Designing an antibody against a DUF6883 domain

The target was the DUF6883 domain-containing protein of Methylobacterium radiodurans: MTEALIGHLIGERSAVRTDVVHGRRRLIAEGPLATPDGREPRVRTVWQYTAAGTGRRLVTAVSLTR

The starting antibody Fv, numbered sequentially along each chain, was: VH: QVQLQESGPGLVKPSETLSLTCTVSGGSVSSDIYSWGWIRQPPGKGLEWIGSIDNIGNTLYNPSLKSRVTISVDTSKNQFSLKMNSMTAADTAVYYCARMHHFEIDIEGIVTVFVFDYWGQGTLVTVSS VL: QSALTQPPSVSGAPGQRVAISCTGSSANIGAGNSVHWYQQLPRTAPKLLIYGGSIRRSGVPDRFSGSQSGTSASLVITGLQPEDEADYFCQSFDTSLNAAVFGTGTKVTVL

Predicted complex (target, then binder):
């Protein structure tokens, strides 16, 4: 799961956008997520910037109907 | 395709300040996705991370260098820069700029990802009288 | 500053398998932080080869594989080719230093 999320975010196959919700900047990535069966369903992940630094923390991951 | 190019002087006198600039093309330093970093490599030696900056100016520095390093971003020129004070012969190295990802995943404990996906070609900085 | 430990060199004949170890501590690899591998051809910049422990960068041949467990990571090259002759560096994040840490580097020689 962790490895698949890393590939989803930085593997350059996801569309990425940003917004602001409740005063917090978010990064939203939508694209394929690697799975053991090789299906790669389309998933939305949402990330927020951490208070401690330049990093981002995963908030949610949801399957998209495709 | 993003490309990064270091520029600055190749020779610095002891005790003086190094100033380097990285020009980004094929991408934007103002992107919310990435951070931007500096790494150095003494000739024939290994790699040392110097520091990084995100698109809004938050910085992170190697603790061993923090007292003499400043990294900044200029979004109007699509550049980010390194200043390093009090240079000595031990600071002679090839200096690289790089694009990077920095994020955390907390499913079964916090996993930090901190990785450099595109590098400039590097510039040699020699510290000599 | 801290470094991840790698063997200084490994060698193999064409077609053989070589493995490069990367040993860290509880503050970096042992904290679960991802390990990445860079290939540096002579007189060139490092290039990201494997990230997230085991994910190959686009365009990297499947004869390169990575893994991590405990406080250590490994890069394996099977079917060794002459163009694989390079320096290889592992890298992770050290939570106690709040810093990126690189391995000491391994020269791969193809015999």
């Amino acid at each position: 799961m962790t490895e698949a999320l890393i590939g989803h975010l930085i593997g350059e196959r996801s569309a990425v956008r940003t917004d602001v919700v409740h005063g917090r900047r978010r990064l939203i990535a939508e694209g394929p997520l690697a799975t053991p069966d090789g299906r790669e369903p389309r998933v939305r992940t949402v990330w927020q910037y951490t208070a401690a630094g330049t990093g981002r923390r995963l908030v949610t991951a949801v399957s998209l109907t495709r | 395709q993003v490309q990064l190019q270091e520029s600055g002087p190749g020779l610095v006198k002891p005790s003086e300040t190094l100033s380097l600039t990285c020009t980004v093309s094929g991408g934007s330093v103002s992107s919310d996705i990435y951070s931007w970093g500096w790494i150095r490599q003494p000739p024939g030696k290994g790699l040392e991370w110097i520091g990084s900056i995100d698109n809004i100016g938050n910085t992170l520095y190697n603790p061993s260098l923090k007292s003499r390093v400043t990294i900044s971003v200029d979004t109007s020129k699509n550049q980010f820069s390194l200043k390093m004070n009090s240079m000595t012969a031990a600071d002679t190295a090839v200096y690289y700029c790089a694009r990077m990802h920095h994020f955390e995943i907390d499913i079964e404990g916090i996993v930090t990802v901190f990785v450099f996906d595109y590098w400039g070609q590097g510039t040699l900085v020699t510290v000599s009288s | 500053q801290s470094a991840l430990t790698q063997p200084p060199s490994v060698s193999g004949a064409p077609g053989q398998r070589v493995a490069i170890s990367c040993t860290g501590s509880s503050a970096n690899i042992g904290a679960g932080n991802s390990v990445h591998w860079y290939q540096q051809l002579p007189r060139t910049a490092p290039k990201l080869l494997i990230y997230g422990g085991s994910i190959r960068r686009s365009g990297v041949p499947d004869r390169f594989s990575g893994s991590q467990s405990g406080t250590s990571a490994s890069l394996v090259i099977t079917g060794l080719q002459p163009e694989d002759e390079a320096d290889y560096f592992c890298q992770s994040f050290d939570t106690s230093l709040n810093a990126a840490v690189f391995g000491t580097g391994t020269k791969v020689t193809v015999l």

Nothing here was measured; all structures and effects on binding were computational predictions.

With heavy-chain Asp32→Ser + light-chain Ser54→Gln in place, predicted binding in trial 1 was about the same as for the starting design. Serine kept the backbone hydrogen bonds to target Tyr49 and Arg56 but gave up the hydrogen bond to target Thr18 and the salt bridge to target Arg25. Heavy-chain Asp54 paired with that arginine instead, perhaps compensating. Glutamine, like the serine it replaced, hydrogen-bonded to target Glu3. Neither swap was kept.

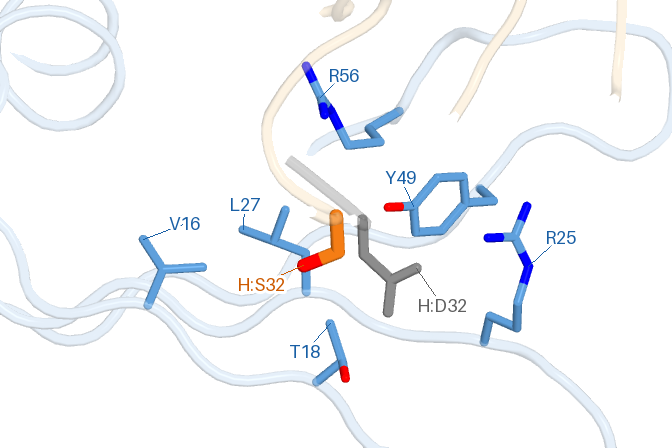
Heavy-chain Asp32→Ser near target Thr18, Arg25, Tyr49 and Arg56, with the old side chain gray, the new one orange and target residues blue. Each close-up shows one of several predicted models, with close polar atoms joined by dashes; the discussion ignores those that don't recur across predictions.

In trial 2, computed binding with heavy-chain Glu104→Leu + light-chain Tyr51→Phe held. Uncharged leucine lost the salt bridge to target Arg57 and the backbone pairing with target Leu58. Phenylalanine kept tyrosine's contacts with target Ile6 and Ile10 and added Gly7 and Gly11 on the same helix. Gains and losses may have cancelled, and the starting design remained the running best.

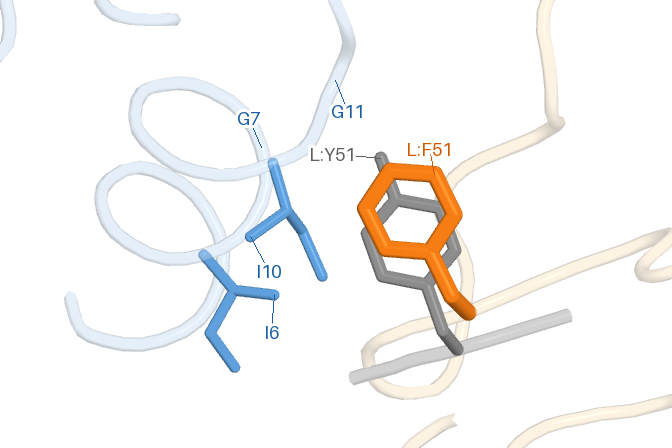
Light-chain Tyr51→Phe beside target Ile6, Gly7, Ile10 and Gly11.

As a result of heavy-chain Asn55→Met + light-chain Ser54→Gly in trial 3, predicted affinity was neither gained nor lost. Asparagine had only grazed target Arg25 and Tyr49, and methionine found no lasting partner. Glycine removed the hydrogen bond to target Glu3, which therefore seemed to count for little. The pair was set aside.

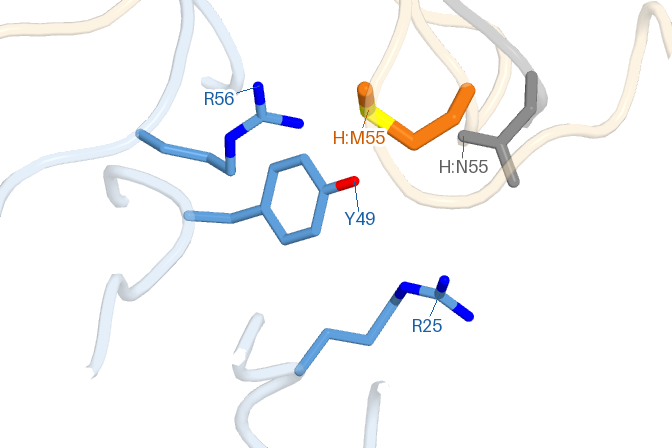
Heavy-chain Asn55→Met near target Arg25, Tyr49 and Arg56.

Applied to the running best in trial 4, heavy-chain Phe103→Trp + light-chain Ser54→Ile was binding-neutral in the model. Phenylalanine, in the third heavy-chain loop, had nestled among target Ile6, Leu9, Ile10, Trp47 and Arg56. The bulkier tryptophan kept only Leu9 and Arg56 of these, while reaching target Leu27. Isoleucine lay against target Glu3 without a hydrogen bond. Neither was retained.

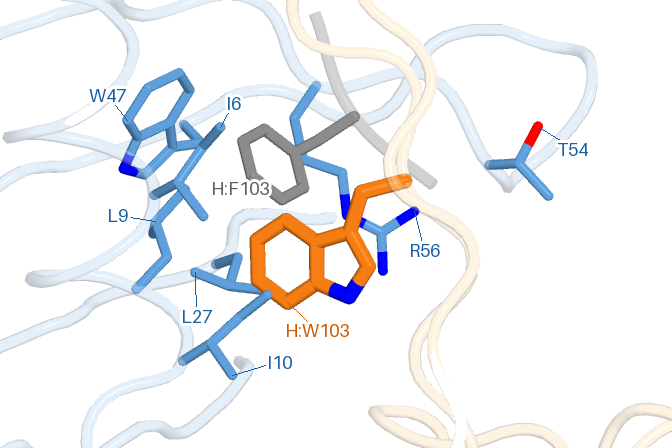
Heavy-chain Phe103→Trp among target Ile6, Leu9, Ile10, Leu27, Trp47 and Arg56.

Predicted binding strength for the heavy-chain Ile33→Glu + heavy-chain Phe103→Leu variant of trial 5 was higher than for the running best. Leucine kept all of phenylalanine's partners except target Ile6, which heavy-chain Ile105 now touched. Glutamate stayed against target Val16 and kept the backbone bond to target Arg56, but left target Leu27. Heavy-chain Asp54 also gained a salt bridge to target Arg25. A smaller aliphatic side chain may have let the third loop settle better, though neither swap was tested alone. Both entered the running best.

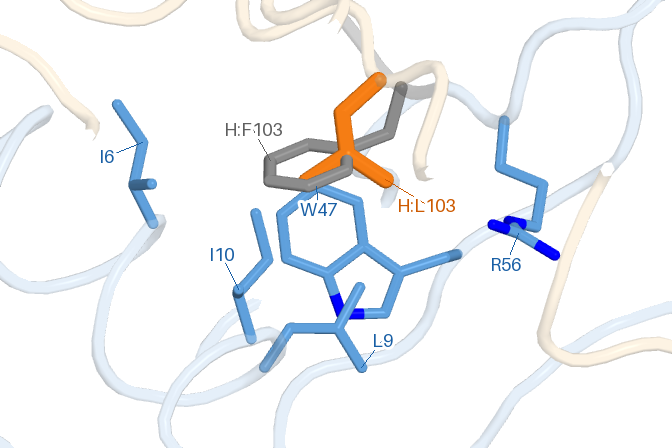
Heavy-chain Phe103→Leu among target Ile6, Leu9, Ile10, Trp47 and Arg56.

Were light-chain Ser34→Phe + light-chain Ser54→Ile adopted, trial 6 predicted, the target would be held equally tightly. Phenylalanine covered target Thr2, Glu3 and Ile6, where serine had only brushed Ile6, and isoleucine again traded the hydrogen bond to Glu3 for simple contact. Meanwhile heavy-chain Ile105 left target Leu5, and heavy-chain Val111 left target Thr2. Contact may have been merely redistributed, and the running best stood.

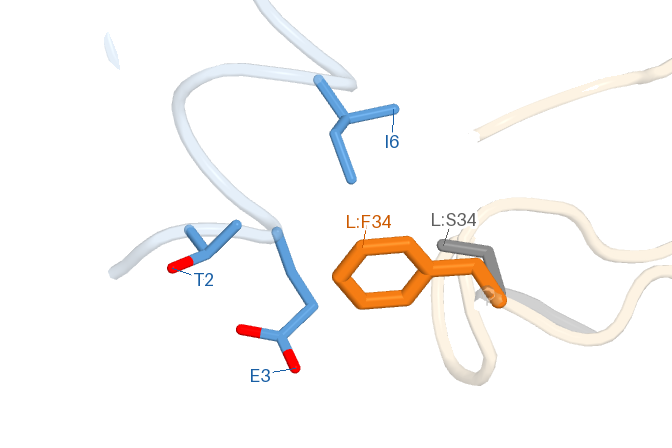
Light-chain Ser34→Phe beside target Thr2, Glu3 and Ile6.

With heavy-chain Leu103→Tyr + light-chain Tyr51→Glu in place, modelled binding in trial 7 was much weaker than for the running best. The new tyrosine lost target Ile10, glutamate lost target Ile6, and heavy-chain Ile105 slipped off target Thr2 and Ile6. Both swaps brought polar groups to a hydrophobic patch, where shedding water was probably costly. Their shares of the loss could not be separated, and both were dropped.

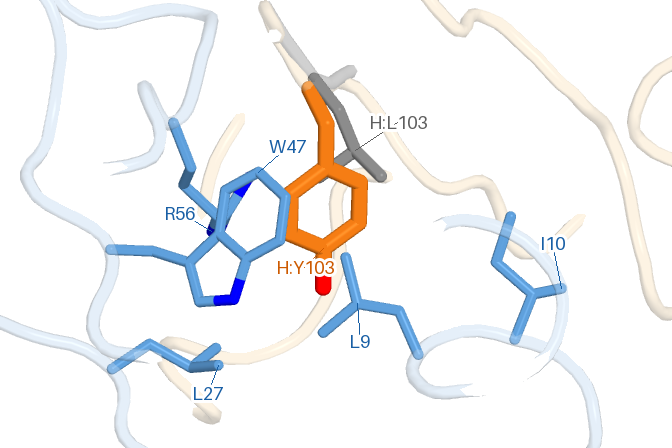
Heavy-chain Leu103→Tyr among target Leu9, Ile10, Leu27, Trp47 and Arg56.

In trial 8, predicted binding with heavy-chain Ile56→Val + heavy-chain Leu103→Ile held. Valine still rested against target Arg25, and isoleucine met the same target residues as leucine: Leu9, Ile10, Trp47 and Arg56. That pocket seemed to accept either branching pattern in an aliphatic side chain of this size. The running best was unchanged.

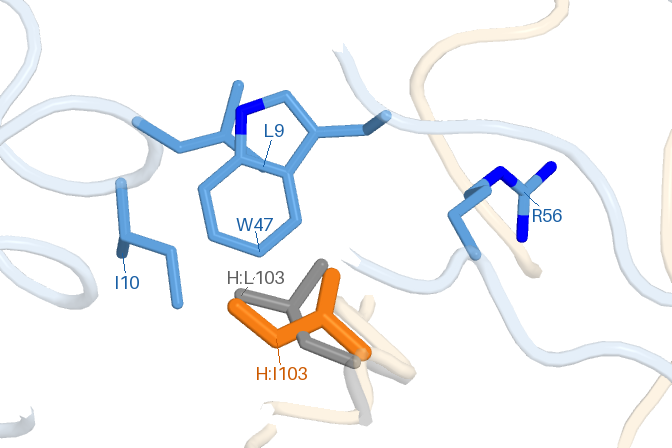
Heavy-chain Leu103→Ile among target Leu9, Ile10, Trp47 and Arg56.

As a result of heavy-chain Ser35→Asn + light-chain Arg57→His in trial 9, predicted affinity was gained. Serine had scarcely reached target Thr54, whereas the longer asparagine hydrogen-bonded to that residue's backbone and to target Arg56. Heavy-chain Glu33 lost its own backbone bond to that arginine. Neither light-chain side chain had a persistent target contact, so the amide, able to both donate and accept hydrogen bonds, was the likelier but unproven cause. Both swaps were carried forward.

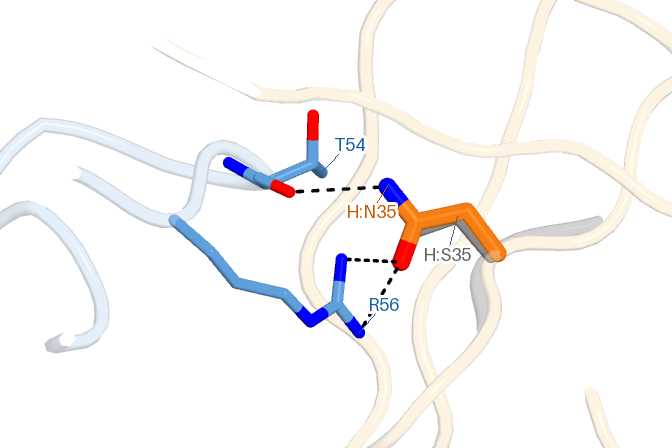
Heavy-chain Ser35→Asn beside target Thr54 and Arg56.

Applied to the new running best in trial 10, heavy-chain Asp54→Met + light-chain Ile55→Val was computed to be binding-neutral. Methionine exchanged the salt bridge to target Arg25 for contact with target Tyr49 and Thr54, possibly an even trade. The shorter valine left target Ile6 and only skimmed target Glu3. Neither was kept.

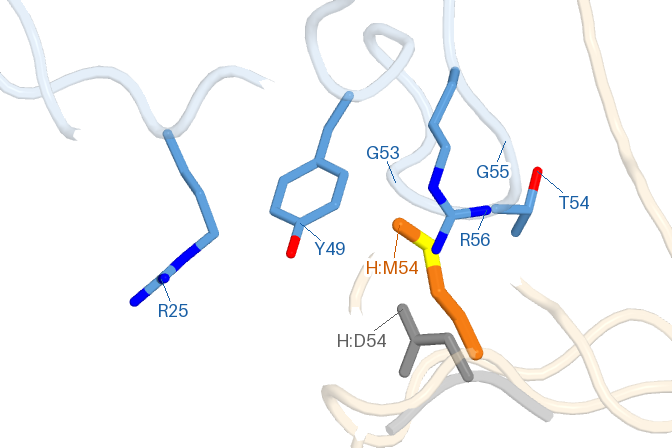
Heavy-chain Asp54→Met near target Arg25, Tyr49, Gly53 and Thr54.

Predicted binding strength for the heavy-chain Asp54→Glu + light-chain Tyr51→Trp variant of trial 11 was lower than for the running best. Glutamate preserved the salt bridge to target Arg25. Tryptophan spread over target Ile6, Gly7, Ile10 and Gly11 but lacked the hydrogen bond that tyrosine by now made to the Gly11 backbone, and light-chain Ile55 lost target Ile6. The larger ring may have crowded its neighbor. The pair was discarded.

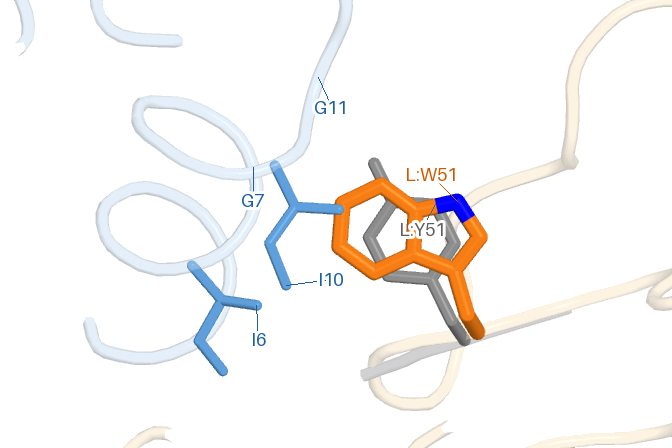
Light-chain Tyr51→Trp beside target Ile6, Gly7, Ile10 and Gly11.

Were heavy-chain Val113→Ile + light-chain Tyr51→Gly adopted, trial 12 predicted, the target would be held far more weakly. Isoleucine kept target Ile6 and added Thr2. Glycine, however, lost target Ile10 and the bond to Gly11, and hardly reached Ile6, which heavy-chain Ile105 also left. Stripping the ring from this framework position probably left the helix's hydrophobic face poorly covered. The running best stayed.

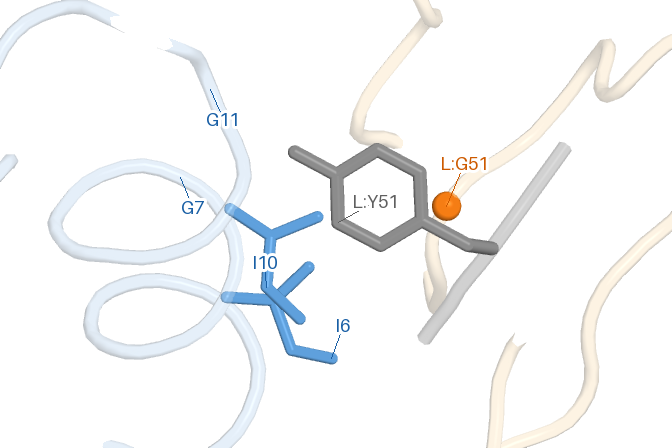
Light-chain Tyr51→Gly beside target Ile6, Gly7, Ile10 and Gly11.

With heavy-chain Asp32→Thr + heavy-chain Tyr34→Arg in place, computed binding in trial 13 was about the same as for the running best. Threonine lost the salt bridge to target Arg25, while arginine formed one with target Glu12, perhaps offsetting it. Both positions kept their backbone hydrogen bonds, which need no particular side chain. Neither swap was adopted.

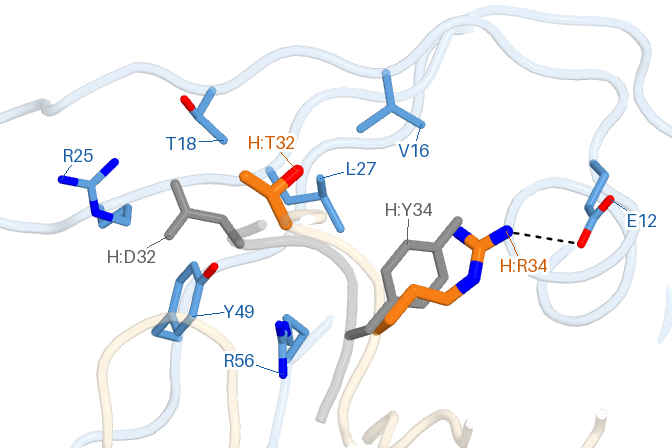
Heavy-chain Asp32→Thr + heavy-chain Tyr34→Arg near target Glu12, Thr18, Arg25, Tyr49 and Arg56.

In trial 14, modelled binding with heavy-chain Ile56→Thr + heavy-chain Tyr118→Phe held. Threonine drew back from target Arg25, and phenylalanine lost tyrosine's faint contact with target Glu12. Heavy-chain Asp54 also lost its salt bridge, while heavy-chain Asp32 and Asn55 gained hydrogen bonds to target Tyr49. This polar edge seemed able to change partners cheaply, and the running best stood.

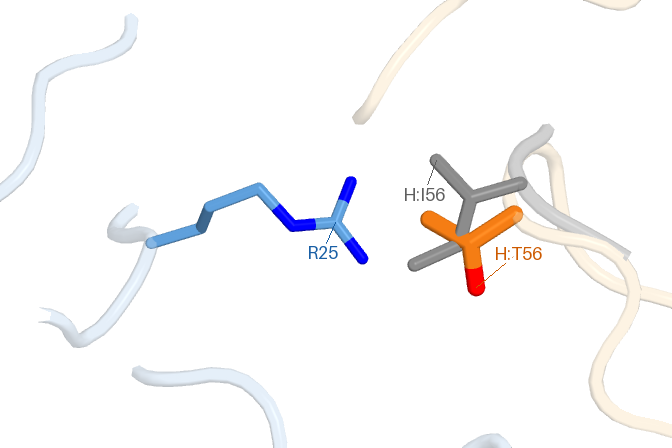
Heavy-chain Ile56→Thr beside target Arg25.

As a result of heavy-chain Asp54→Ile + heavy-chain Leu103→Phe in trial 15, predicted affinity was lost. Isoleucine touched target Thr54 instead of pairing with target Arg25, and phenylalanine regained target Ile6. Yet heavy-chain Tyr34 and Asn35 lost their hydrogen bonds to target Arg56. Since trial 10 had tolerated losing the salt bridge, disturbance around Arg56 was the more plausible cause, though either swap could have produced it. Both were dropped.

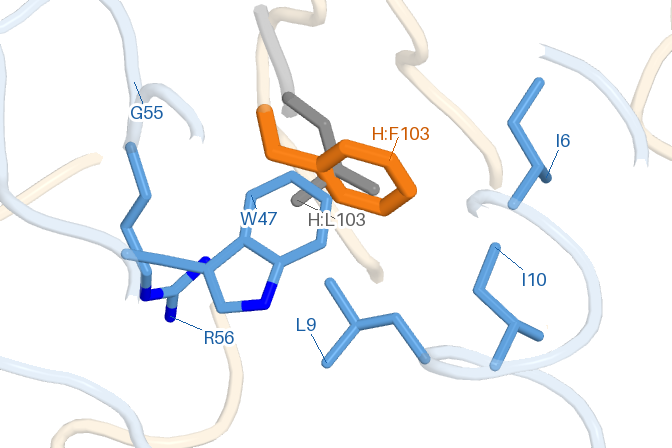
Heavy-chain Leu103→Phe among target Ile6, Leu9, Ile10, Trp47 and Arg56.

Applied to the running best in trial 16, heavy-chain Glu33→Leu + light-chain Tyr51→Phe was predicted to be binding-neutral. Leucine touched target Leu9 where glutamate had touched Val16, suggesting that no charge was required there. Phenylalanine still covered target Ile6 and Ile10 without the hydrogen bond to Gly11, so tyrosine's ring appeared to matter more than its hydroxyl. Neither was carried forward.

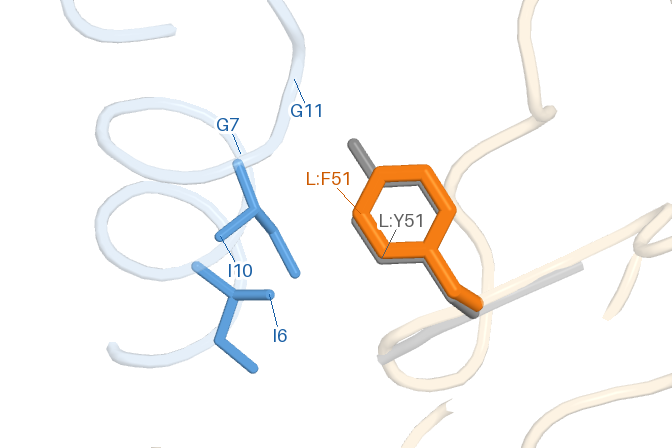
Light-chain Tyr51→Phe beside target Ile6, Gly7, Ile10 and Gly11.

Computed binding strength for the heavy-chain Glu33→Ile + heavy-chain Asn35→Tyr variant of trial 17 was lower than for the running best. Isoleucine kept target Val16 and recovered a backbone bond to target Arg56. Tyrosine bonded to the backbone of target Gly55 rather than Thr54 and merely leaned on Arg56, with which heavy-chain Tyr34 and Leu103 lost contact. The ring may have been too bulky for asparagine's place. The pair was not kept.

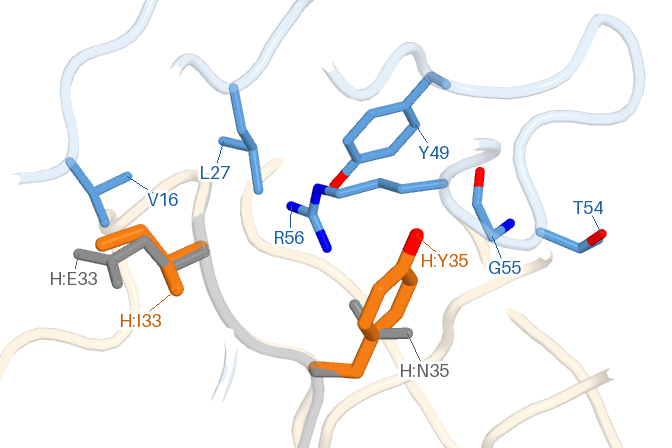
Heavy-chain Glu33→Ile + heavy-chain Asn35→Tyr near target Val16, Thr54, Gly55 and Arg56.

Were light-chain Tyr51→Asn + light-chain Ile55→Val adopted, trial 18 predicted, the target would be held more weakly. The small, polar asparagine only grazed target Ile6 and Ile10, and both valine and heavy-chain Ile105 lost Ile6. Because this valine had been tolerated in trial 10, the missing ring was the likelier cause. Both swaps were set aside.

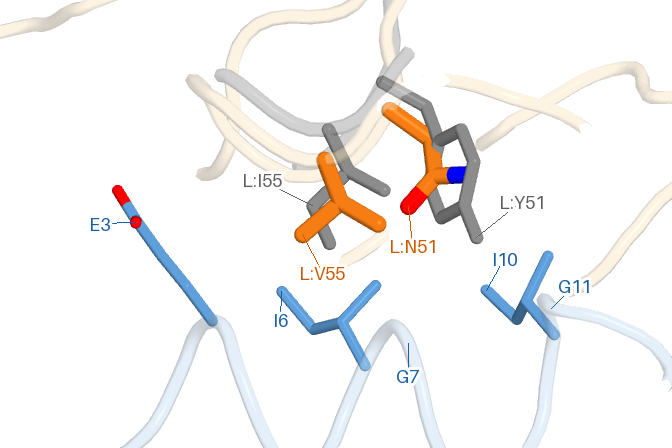
Light-chain Tyr51→Asn + light-chain Ile55→Val beside target Glu3, Ile6, Ile10 and Gly11.

The overall best came from trial 9 and carried heavy-chain Ile33→Glu + heavy-chain Ser35→Asn + heavy-chain Phe103→Leu + light-chain Arg57→His. It was predicted to bind far better than the starting design, with a confidently modelled interface.

Its sequence was: VH: QVQLQESGPGLVKPSETLSLTCTVSGGSVSSDEYNWGWIRQPPGKGLEWIGSIDNIGNTLYNPSLKSRVTISVDTSKNQFSLKMNSMTAADTAVYYCARMHHLEIDIEGIVTVFVFDYWGQGTLVTVSS VL: QSALTQPPSVSGAPGQRVAISCTGSSANIGAGNSVHWYQQLPRTAPKLLIYGGSIRHSGVPDRFSGSQSGTSASLVITGLQPEDEADYFCQSFDTSLNAAVFGTGTKVTVL

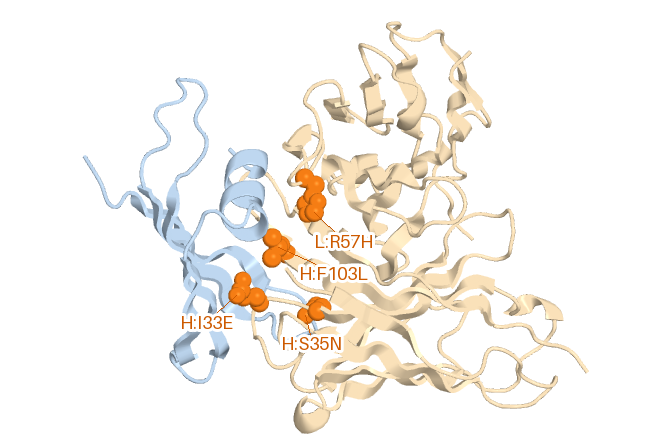
The final complex, with the target pale blue, the binder pale orange and the side chains that differ from the start as orange spheres.

The predictions favored, above all, well-fitted hydrophobic cover for target Ile6, Leu9, Ile10 and Trp47. That meant leucine or isoleucine at heavy-chain 103, flanked by heavy-chain Ile105 and Val113, and tyrosine or phenylalanine at light-chain 51. They also favored hydrogen bonds around target Thr54 to Leu58, supplied by a compact amide at heavy-chain 35 and by heavy-chain Tyr34, His102 and Glu104, often through their backbones. Contacts with target Glu3 and Arg25 seemed more negotiable.

With the caution that every swap came paired, the predictions argued against glycine, asparagine, glutamate or tryptophan at light-chain 51, against tyrosine at heavy-chain 35, and against returning an aromatic ring to heavy-chain 103.